Interviewer: The target is the bacterial XisI protein: MDKLTRYREAVRRLVEEYAHQKPSSGEVDSYAMIDPERDHYVAMQTGWVNRHRVHGAFLHLDIINDKVWIQFNGTDQPIADELVAAGIPKSDIVLAEKPADLRPFTGYGVG

The starting minibinder is: SSKKEFLKEMVEKLIELAKEQGSESAKKLEKAAEDFLKTGDPKKLLEELKNFRNAPDLNDRIKELIQLMIEHLEEMEAEANQ

Co-folded model of the target and the binder:
């Protein structure tokens, strides 16, 4: 299996696992929104907590130029470490939430 | 490059960003970074970075770099104690 196919499988599986977790409350749903042709992998949440609308991406991974970009990590989990555990080397993971000029100092890829 | 060389690069970047911002905390942080280049004291640098990481007059780029530097220095300290 080539590298890109392995990355797509790992990224999809990770996002789907977060998206399909059972909520402790039945008023917020979550689901995956995935565009596999453009390599966008998003876990979405939507619903209500009391009087407050909850709606948005809570995990967003892209594959860009054969690297996995962590565009947004709204989980309480170390997503970069989980990608490494799934066999993606640190040099192929980009911490997009860091400014581009600081990415060389993260120990991860720069894009 | 070695962890010490990498730290030097981070310190030079911090000086650059601190000079660009020029706030009171940025000027103090610039001096702490310059002192490190002269003395090589990683424990004093780590202490100063922790003191400034939440300063309200530092911009987000400096705060992000501070956190990366703290993580790097703590890794260096842990390896030295093995």
């Amino acid at each position: 299996m080539d590298k890109l196919t392995r990355y797509r499988e790992a990224v999809r599986r990770l996002v789907e696992e977060y998206a399909h977790q059972k909520p402790s409350s039945g008023e917020v749903d979550s689901y995956a929104m995935i565009d596999p042709e453009r390599d966008h992998y998003v876990a979405m949440q939507t619903g209500w907590v009391n009087r407050h609308r909850v709606h948005g991406a809570f995990l967003h991974l892209d594959i860009i130029n054969d690297k996995v970009w962590i565009q947004f990590n709204g989980t309480d989990q170390p997503i970069a470490d989980e990608l490494v555990a799934a066999g993606i080397p640190k040099s192929d993971i980009v911490l997009a939430e860091k400014p581009a000029d600081l990415r060389p100092f993260t120990g991860y890829g720069v894009g | 490059s070695s962890k010490k060389e990498f730290l030097k690069e981070m310190v030079e970047k911090l000086i650059e960003l601190a000079k660009e911002q020029g706030s009171e905390s940025a000027k103090k942080l610039e001096k702490a970074a310059e002192d490190f280049l002269k003395t090589g004291d990683p424990k004093k640098l780590l202490e100063e970075l922790k003191n400034f990481r939440n300063a309200p007059d530092l911009n987000d780029r400096i705060k992000e770099l501070i956190q990366l530097m703290i993580e790097h220095l703590e890794e260096m300290e842990a390896e030295a104690n093995q």

Designer: All structures and binding outcomes here are computed predictions, not experimental measurements.

Interviewer: Is binding tighter or looser after the binder mutations R61E, L65A and L68F?

Designer: Much looser, the prediction says. In the binder's helix 4, Arg61 forms a salt bridge with target Asp101, Leu65 rests against target Leu102, and Leu68 meets target Phe105 and Thr106. The variant has no reliable placement. Charge repulsion and disturbed hydrophobic packing are both plausible, but their effects can't be separated. The starting design remains the baseline.

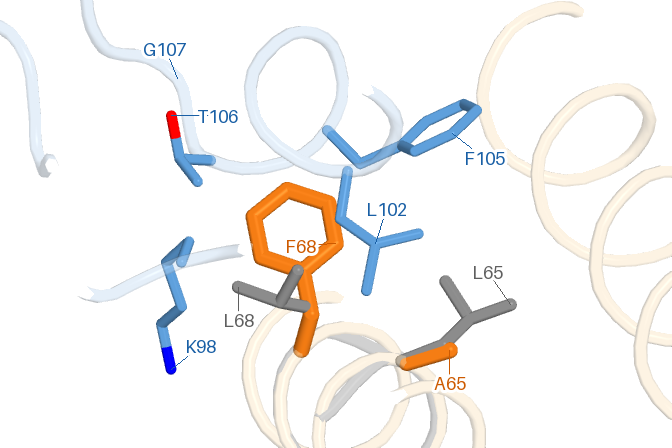
L68F and L65A, overlaid on the earlier design's pose near target Leu102, Phe105 and Thr106, with old side chains gray, new ones orange and target residues blue. Throughout, dashed lines are the polar contacts of just the one model drawn; the text counts only contacts that most of the models share.

Interviewer: Should L65V alone go into affinity maturation?

Designer: No, it is predicted to undermine binding. Binder Leu65 contacts target Leu102, and with valine the docking becomes uncertain. Valine is also hydrophobic, but it is shorter and less suited to a helix, so leucine's reach and shape may matter.

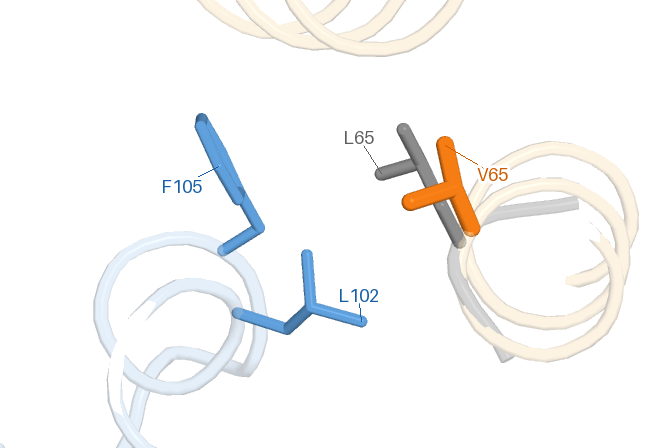
L65V beside target Leu102 and Phe105.

Interviewer: Would the D60Y variant bind more weakly than the baseline, or more strongly?

Designer: More strongly, by prediction. Asp60, in the binder's helix 4, has no consistent partner on the target. Tyrosine lies against target Pro99 and hydrogen-bonds to the backbone of target Glu97. Aromatic rings pair well with proline, so this probably extends the interface. D60Y joins the baseline.

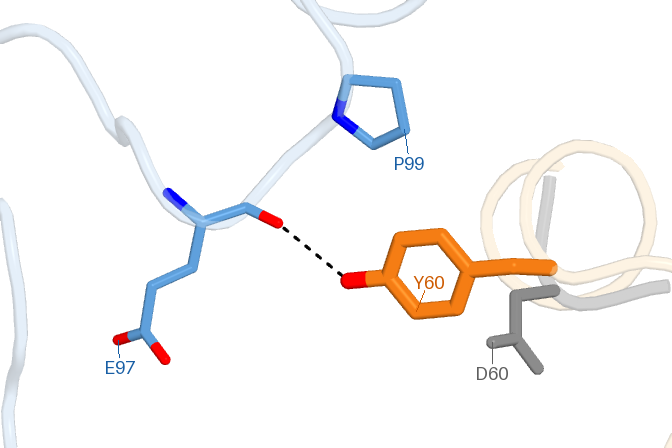
D60Y with target Glu97 and Pro99.

Interviewer: Do E9V and R61L make this a better binder?

Designer: No, a worse one as modelled. In the binder's helix 1, Val9 settles against target Phe105, which glutamate only grazes. Binder Leu61 keeps arginine's contact with target Pro99 and adds Leu102, but gives up the salt bridge to Asp101. Binder Lys13 also loses its packing against target Asp101 and Leu102. The new hydrophobic contacts apparently don't repay those losses.

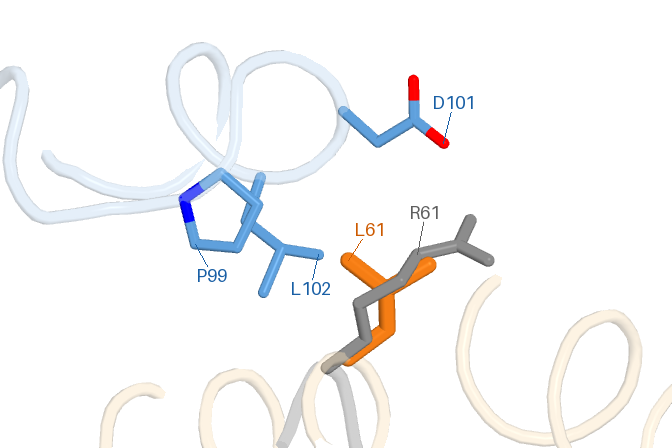
R61L near target Pro99, Asp101 and Leu102.

Interviewer: Would F6Y, K13F and E64N leave it binding any differently from the baseline?

Designer: Yes, far more weakly in the prediction. In the baseline, binder Phe6 touches target Phe105, while binder Lys13 and Glu64 form salt bridges with target Asp101 and Lys98, respectively. The variant can't be placed with confidence. Removing both charges may contribute, though no single mutation can be blamed.

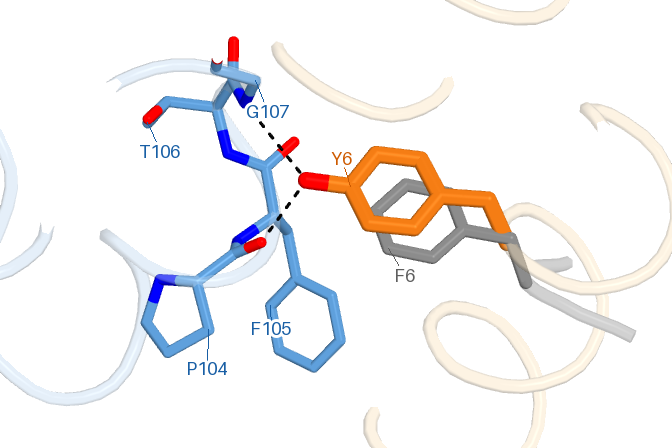
F6Y beside target Pro104, Phe105 and Thr106.

Interviewer: Tighter or looser after F6M, L17I and E48T?

Designer: Tighter, as computed, and all three enter the baseline. Binder Met6 sits against target Phe105, as phenylalanine does before the change. Binder position 17 loses a faint touch on target Leu102, and position 48, in the binder's helix 3, makes no lasting contact either way. Flexible methionine might fit the ring better, but the contacts don't explain the gain.

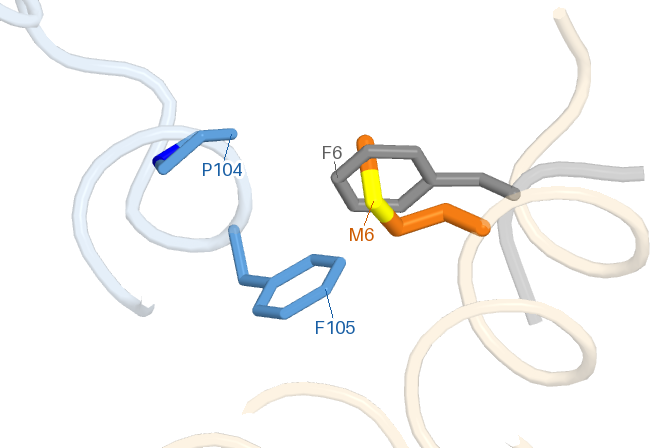
F6M next to target Pro104 and Phe105.

Interviewer: Does E9F belong in an affinity-maturation round?

Designer: It's optional, since predicted binding is about the same, and the baseline keeps Glu9. Both side chains at this binder position only brush target Phe105. An extra aromatic ring seems to offer little unless it actually packs.

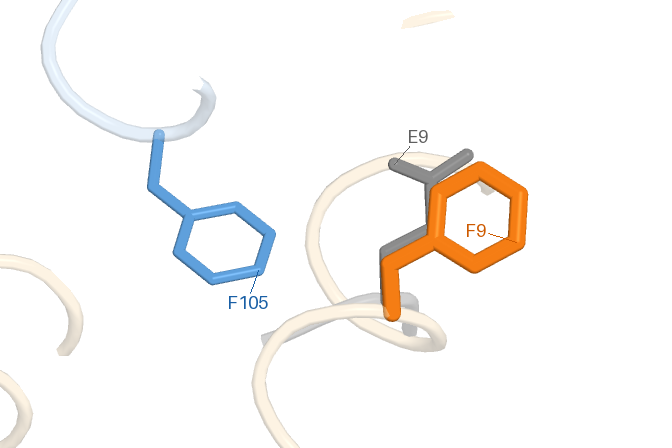
E9F near target Phe105.

Interviewer: Would a variant with K13R, E64N and L65Y be weaker than the baseline, or stronger?

Designer: Its binding is expected to be far weaker. In the baseline, binder Lys13 and Glu64 pair with target Asp101 and Lys98, and binder Leu65 lies against target Leu102 and Phe105. No dependable arrangement emerges for the variant. Arginine keeps the positive charge, but asparagine can't form a salt bridge, and tyrosine may crowd leucine's site. This trial doesn't tell those effects apart.

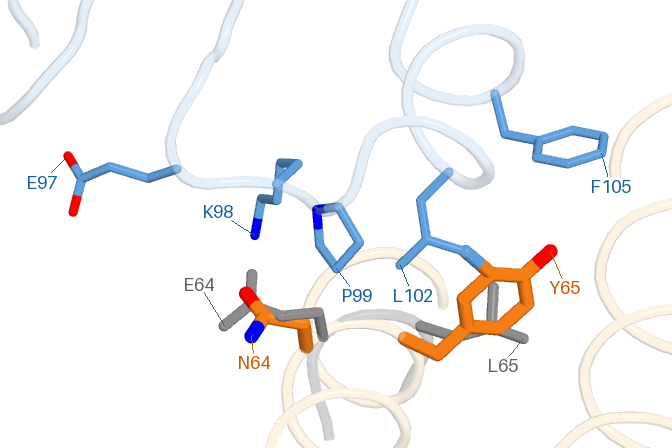
E64N and L65Y with target Lys98, Pro99, Leu102 and Phe105.

Interviewer: Is it a better binder with R61H and E64T?

Designer: Yes, it is predicted to be, and both join the baseline. Binder His61 stays on target Pro99, replaces the salt bridge to Asp101 with a hydrogen bond, and reaches Leu102. Binder Thr64 gives up the salt bridge to target Lys98 but likewise touches Pro99 and now Leu102. Elsewhere, binder Glu9 gains packing against target Phe105, while binder Leu68 loses it against target Lys98. The pair may work by covering more hydrophobic surface while keeping a polar partner for target Asp101.

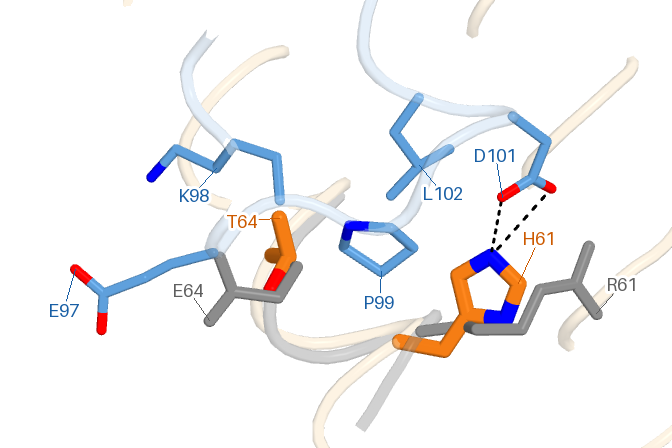
E64T and R61H among target Lys98, Pro99, Asp101 and Leu102.

Interviewer: Would M10S with H61F change how it binds?

Designer: Yes, modelled binding is much weaker. Binder Met10, in helix 1, leans on target Phe105, and binder His61 hydrogen-bonds to target Asp101. The variant's position is too uncertain to assign contacts. Serine offers little hydrophobic surface and phenylalanine can't make that hydrogen bond, so either could be costly.

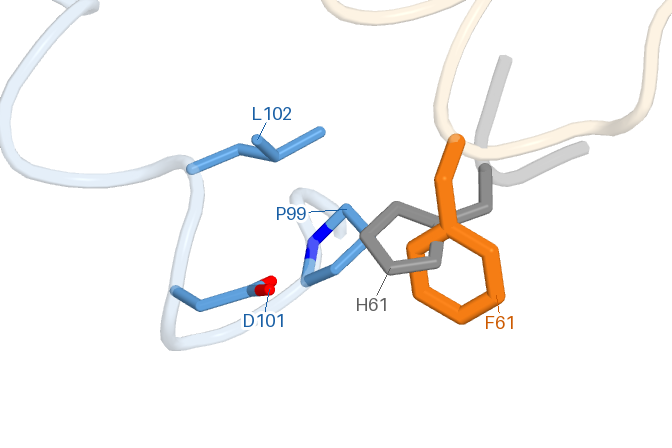
H61F beside target Pro99, Asp101 and Leu102.

Interviewer: And after M10Y alone, tighter or looser?

Designer: Far looser, according to the prediction. Like methionine, binder Tyr10 contacts target Phe105, and it even adds a hydrogen bond to that residue's backbone. But binder Leu65 loses its own contact with Phe105. The rigid ring may disturb the shared packing by more than a hydrogen bond can offset.

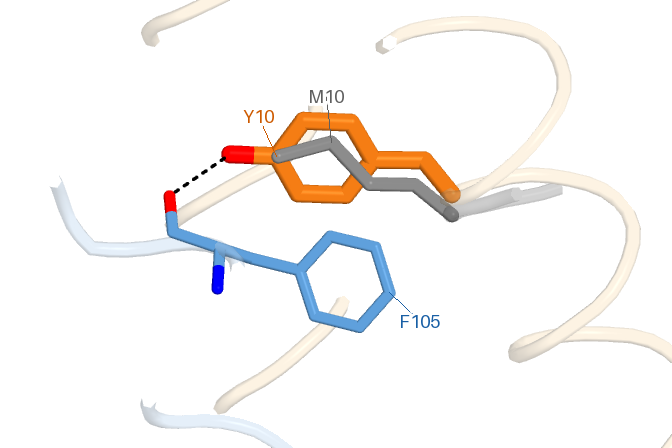
M10Y with target Phe105.

Interviewer: Should M10N go forward into affinity maturation?

Designer: No, it is expected to undermine binding severely. Binder Asn10 still touches target Phe105, but binder Met6, Glu9 and Leu65 all stop packing there. A short polar side chain probably can't support the cluster around that ring as methionine does.

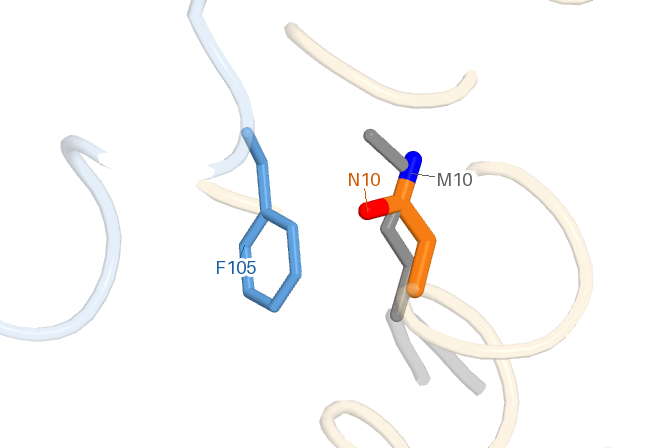
M10N beside target Phe105.

Interviewer: Would M10V bind more weakly or more strongly than the baseline?

Designer: Much more weakly, as computed. Binder Val10 keeps the contact with target Phe105, yet binder Glu9 and Leu65 lose theirs. Hydrophobicity alone therefore seems insufficient. Tyrosine, asparagine and valine all cost that Leu65 contact, which suggests that methionine's long, flexible chain lets both binder helices close around the ring.

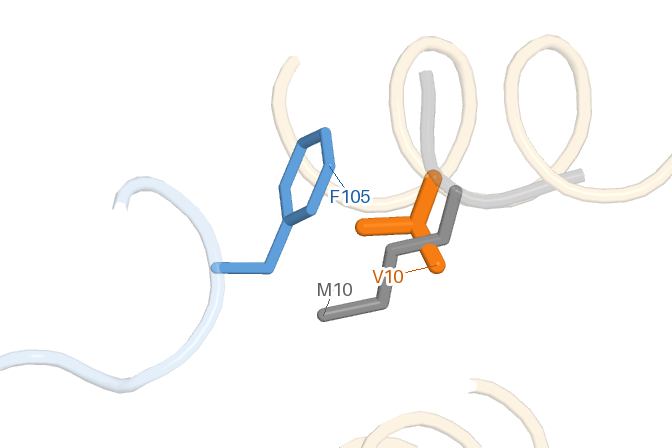
M10V next to target Phe105.

Interviewer: Do E9Q, H61T and T64I improve the binder?

Designer: No, they are predicted to make it worse. Binder Gln9 still meets target Phe105. Binder Thr61 and Ile64 still cover target Pro99 and Leu102, and the isoleucine adds target Lys98. However, histidine's hydrogen bond to target Asp101 disappears, and binder Tyr60 comes off target Pro99. Those losses may outweigh the added contact.

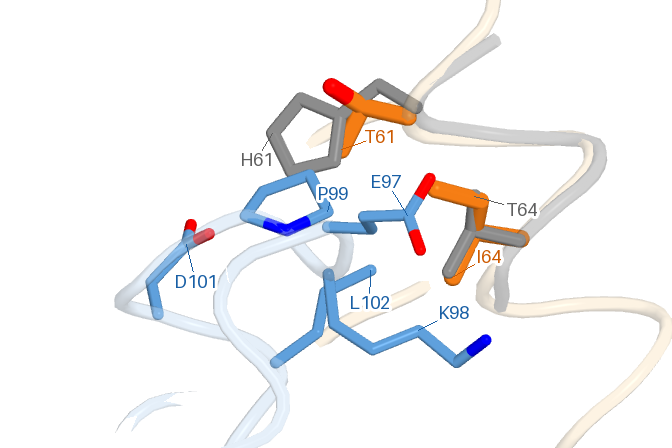
T64I and H61T near target Lys98, Pro99, Asp101 and Leu102.

Interviewer: Would K13Y, L65F and L68S make any difference to binding?

Designer: Yes, computed binding is far weaker. In the baseline, binder Lys13 pairs with target Asp101 and lies along Leu102 and Phe105. Binder Leu65 shares those hydrophobic partners, and binder Leu68 touches target Thr106. The variant has no trustworthy pose. The lost charge, added bulk and small polar serine could each contribute.

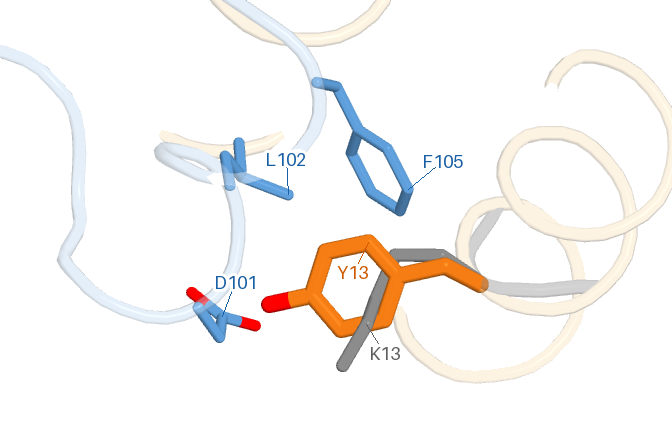
K13Y, overlaid on the earlier design's pose, with target Asp101, Leu102 and Phe105.

Interviewer: Tighter or looser with L65F and L68A?

Designer: Much looser in the prediction, even with binder Lys13 intact. The binder's leucines cover target Leu102, Phe105 and Thr106, and without them the placement is again uncertain. Phenylalanine may be too bulky and alanine too short, though neither is tested alone.

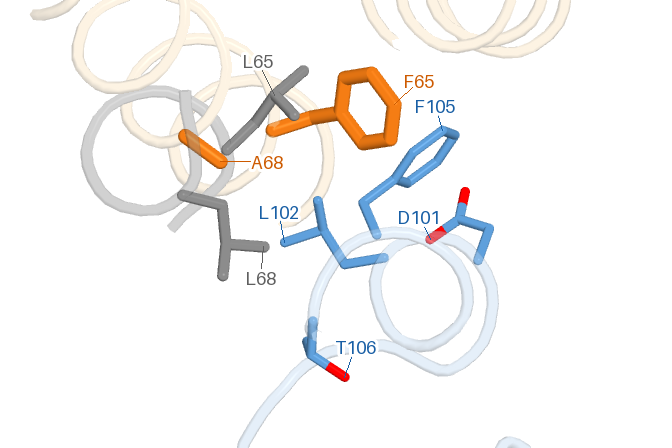
L65F and L68A beside target Leu102, Phe105 and Thr106.

Interviewer: Which design comes out best overall?

Designer: The one carrying F6M, L17I, E48T, D60Y, R61H and E64T. It is predicted to bind far better than the starting design, with a confidently modelled interface.

Its sequence is: SSKKEMLKEMVEKLIEIAKEQGSESAKKLEKAAEDFLKTGDPKKLLETLKNFRNAPDLNYHIKTLIQLMIEHLEEMEAEANQ

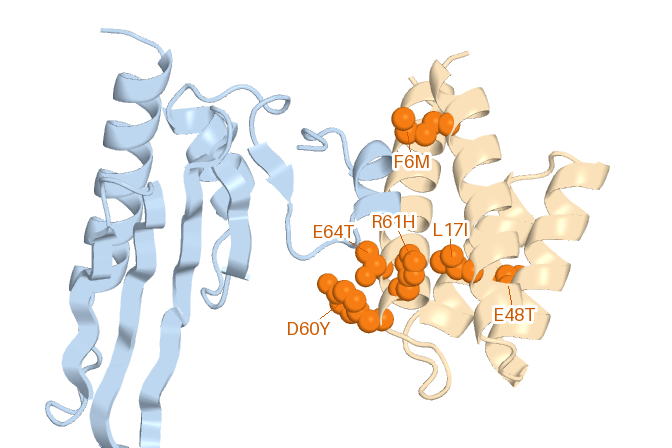
The whole final complex, with the target pale blue, the binder pale orange and side chains that differ from the start as orange spheres.

Interviewer: What does this target want from a binder?

Designer: The predictions favor closely fitted hydrophobic packing around target Leu102 and Phe105. From the binder's helix 1, Met6, Met10 and Lys13 meet Phe105, as does Glu9, at a seemingly more tolerant position. From its helix 4, Leu65 spans both target residues and Leu68 covers target Thr106. Single mutations give the clearest case for keeping methionine at binder position 10 and leucine at 65.

They also favor side chains that combine packing with a polar bond. Binder Tyr60 rests on target Pro99 and bonds to the Glu97 backbone, while binder Lys13 and His61 engage target Asp101 and cover Leu102. Compact binder Thr64 fits against target Pro99 and Leu102, and a salt bridge to target Lys98 appears dispensable, at least alongside binder His61.

They disfavor shorter or aromatic residues at binder positions 10 and 65. Variants that remove a polar partner of target Asp101 or replace binder Leu68 also fare worse, though always with other mutations present. Above all, the predictions caution against gaining a new contact at the expense of the packing its neighbors already make.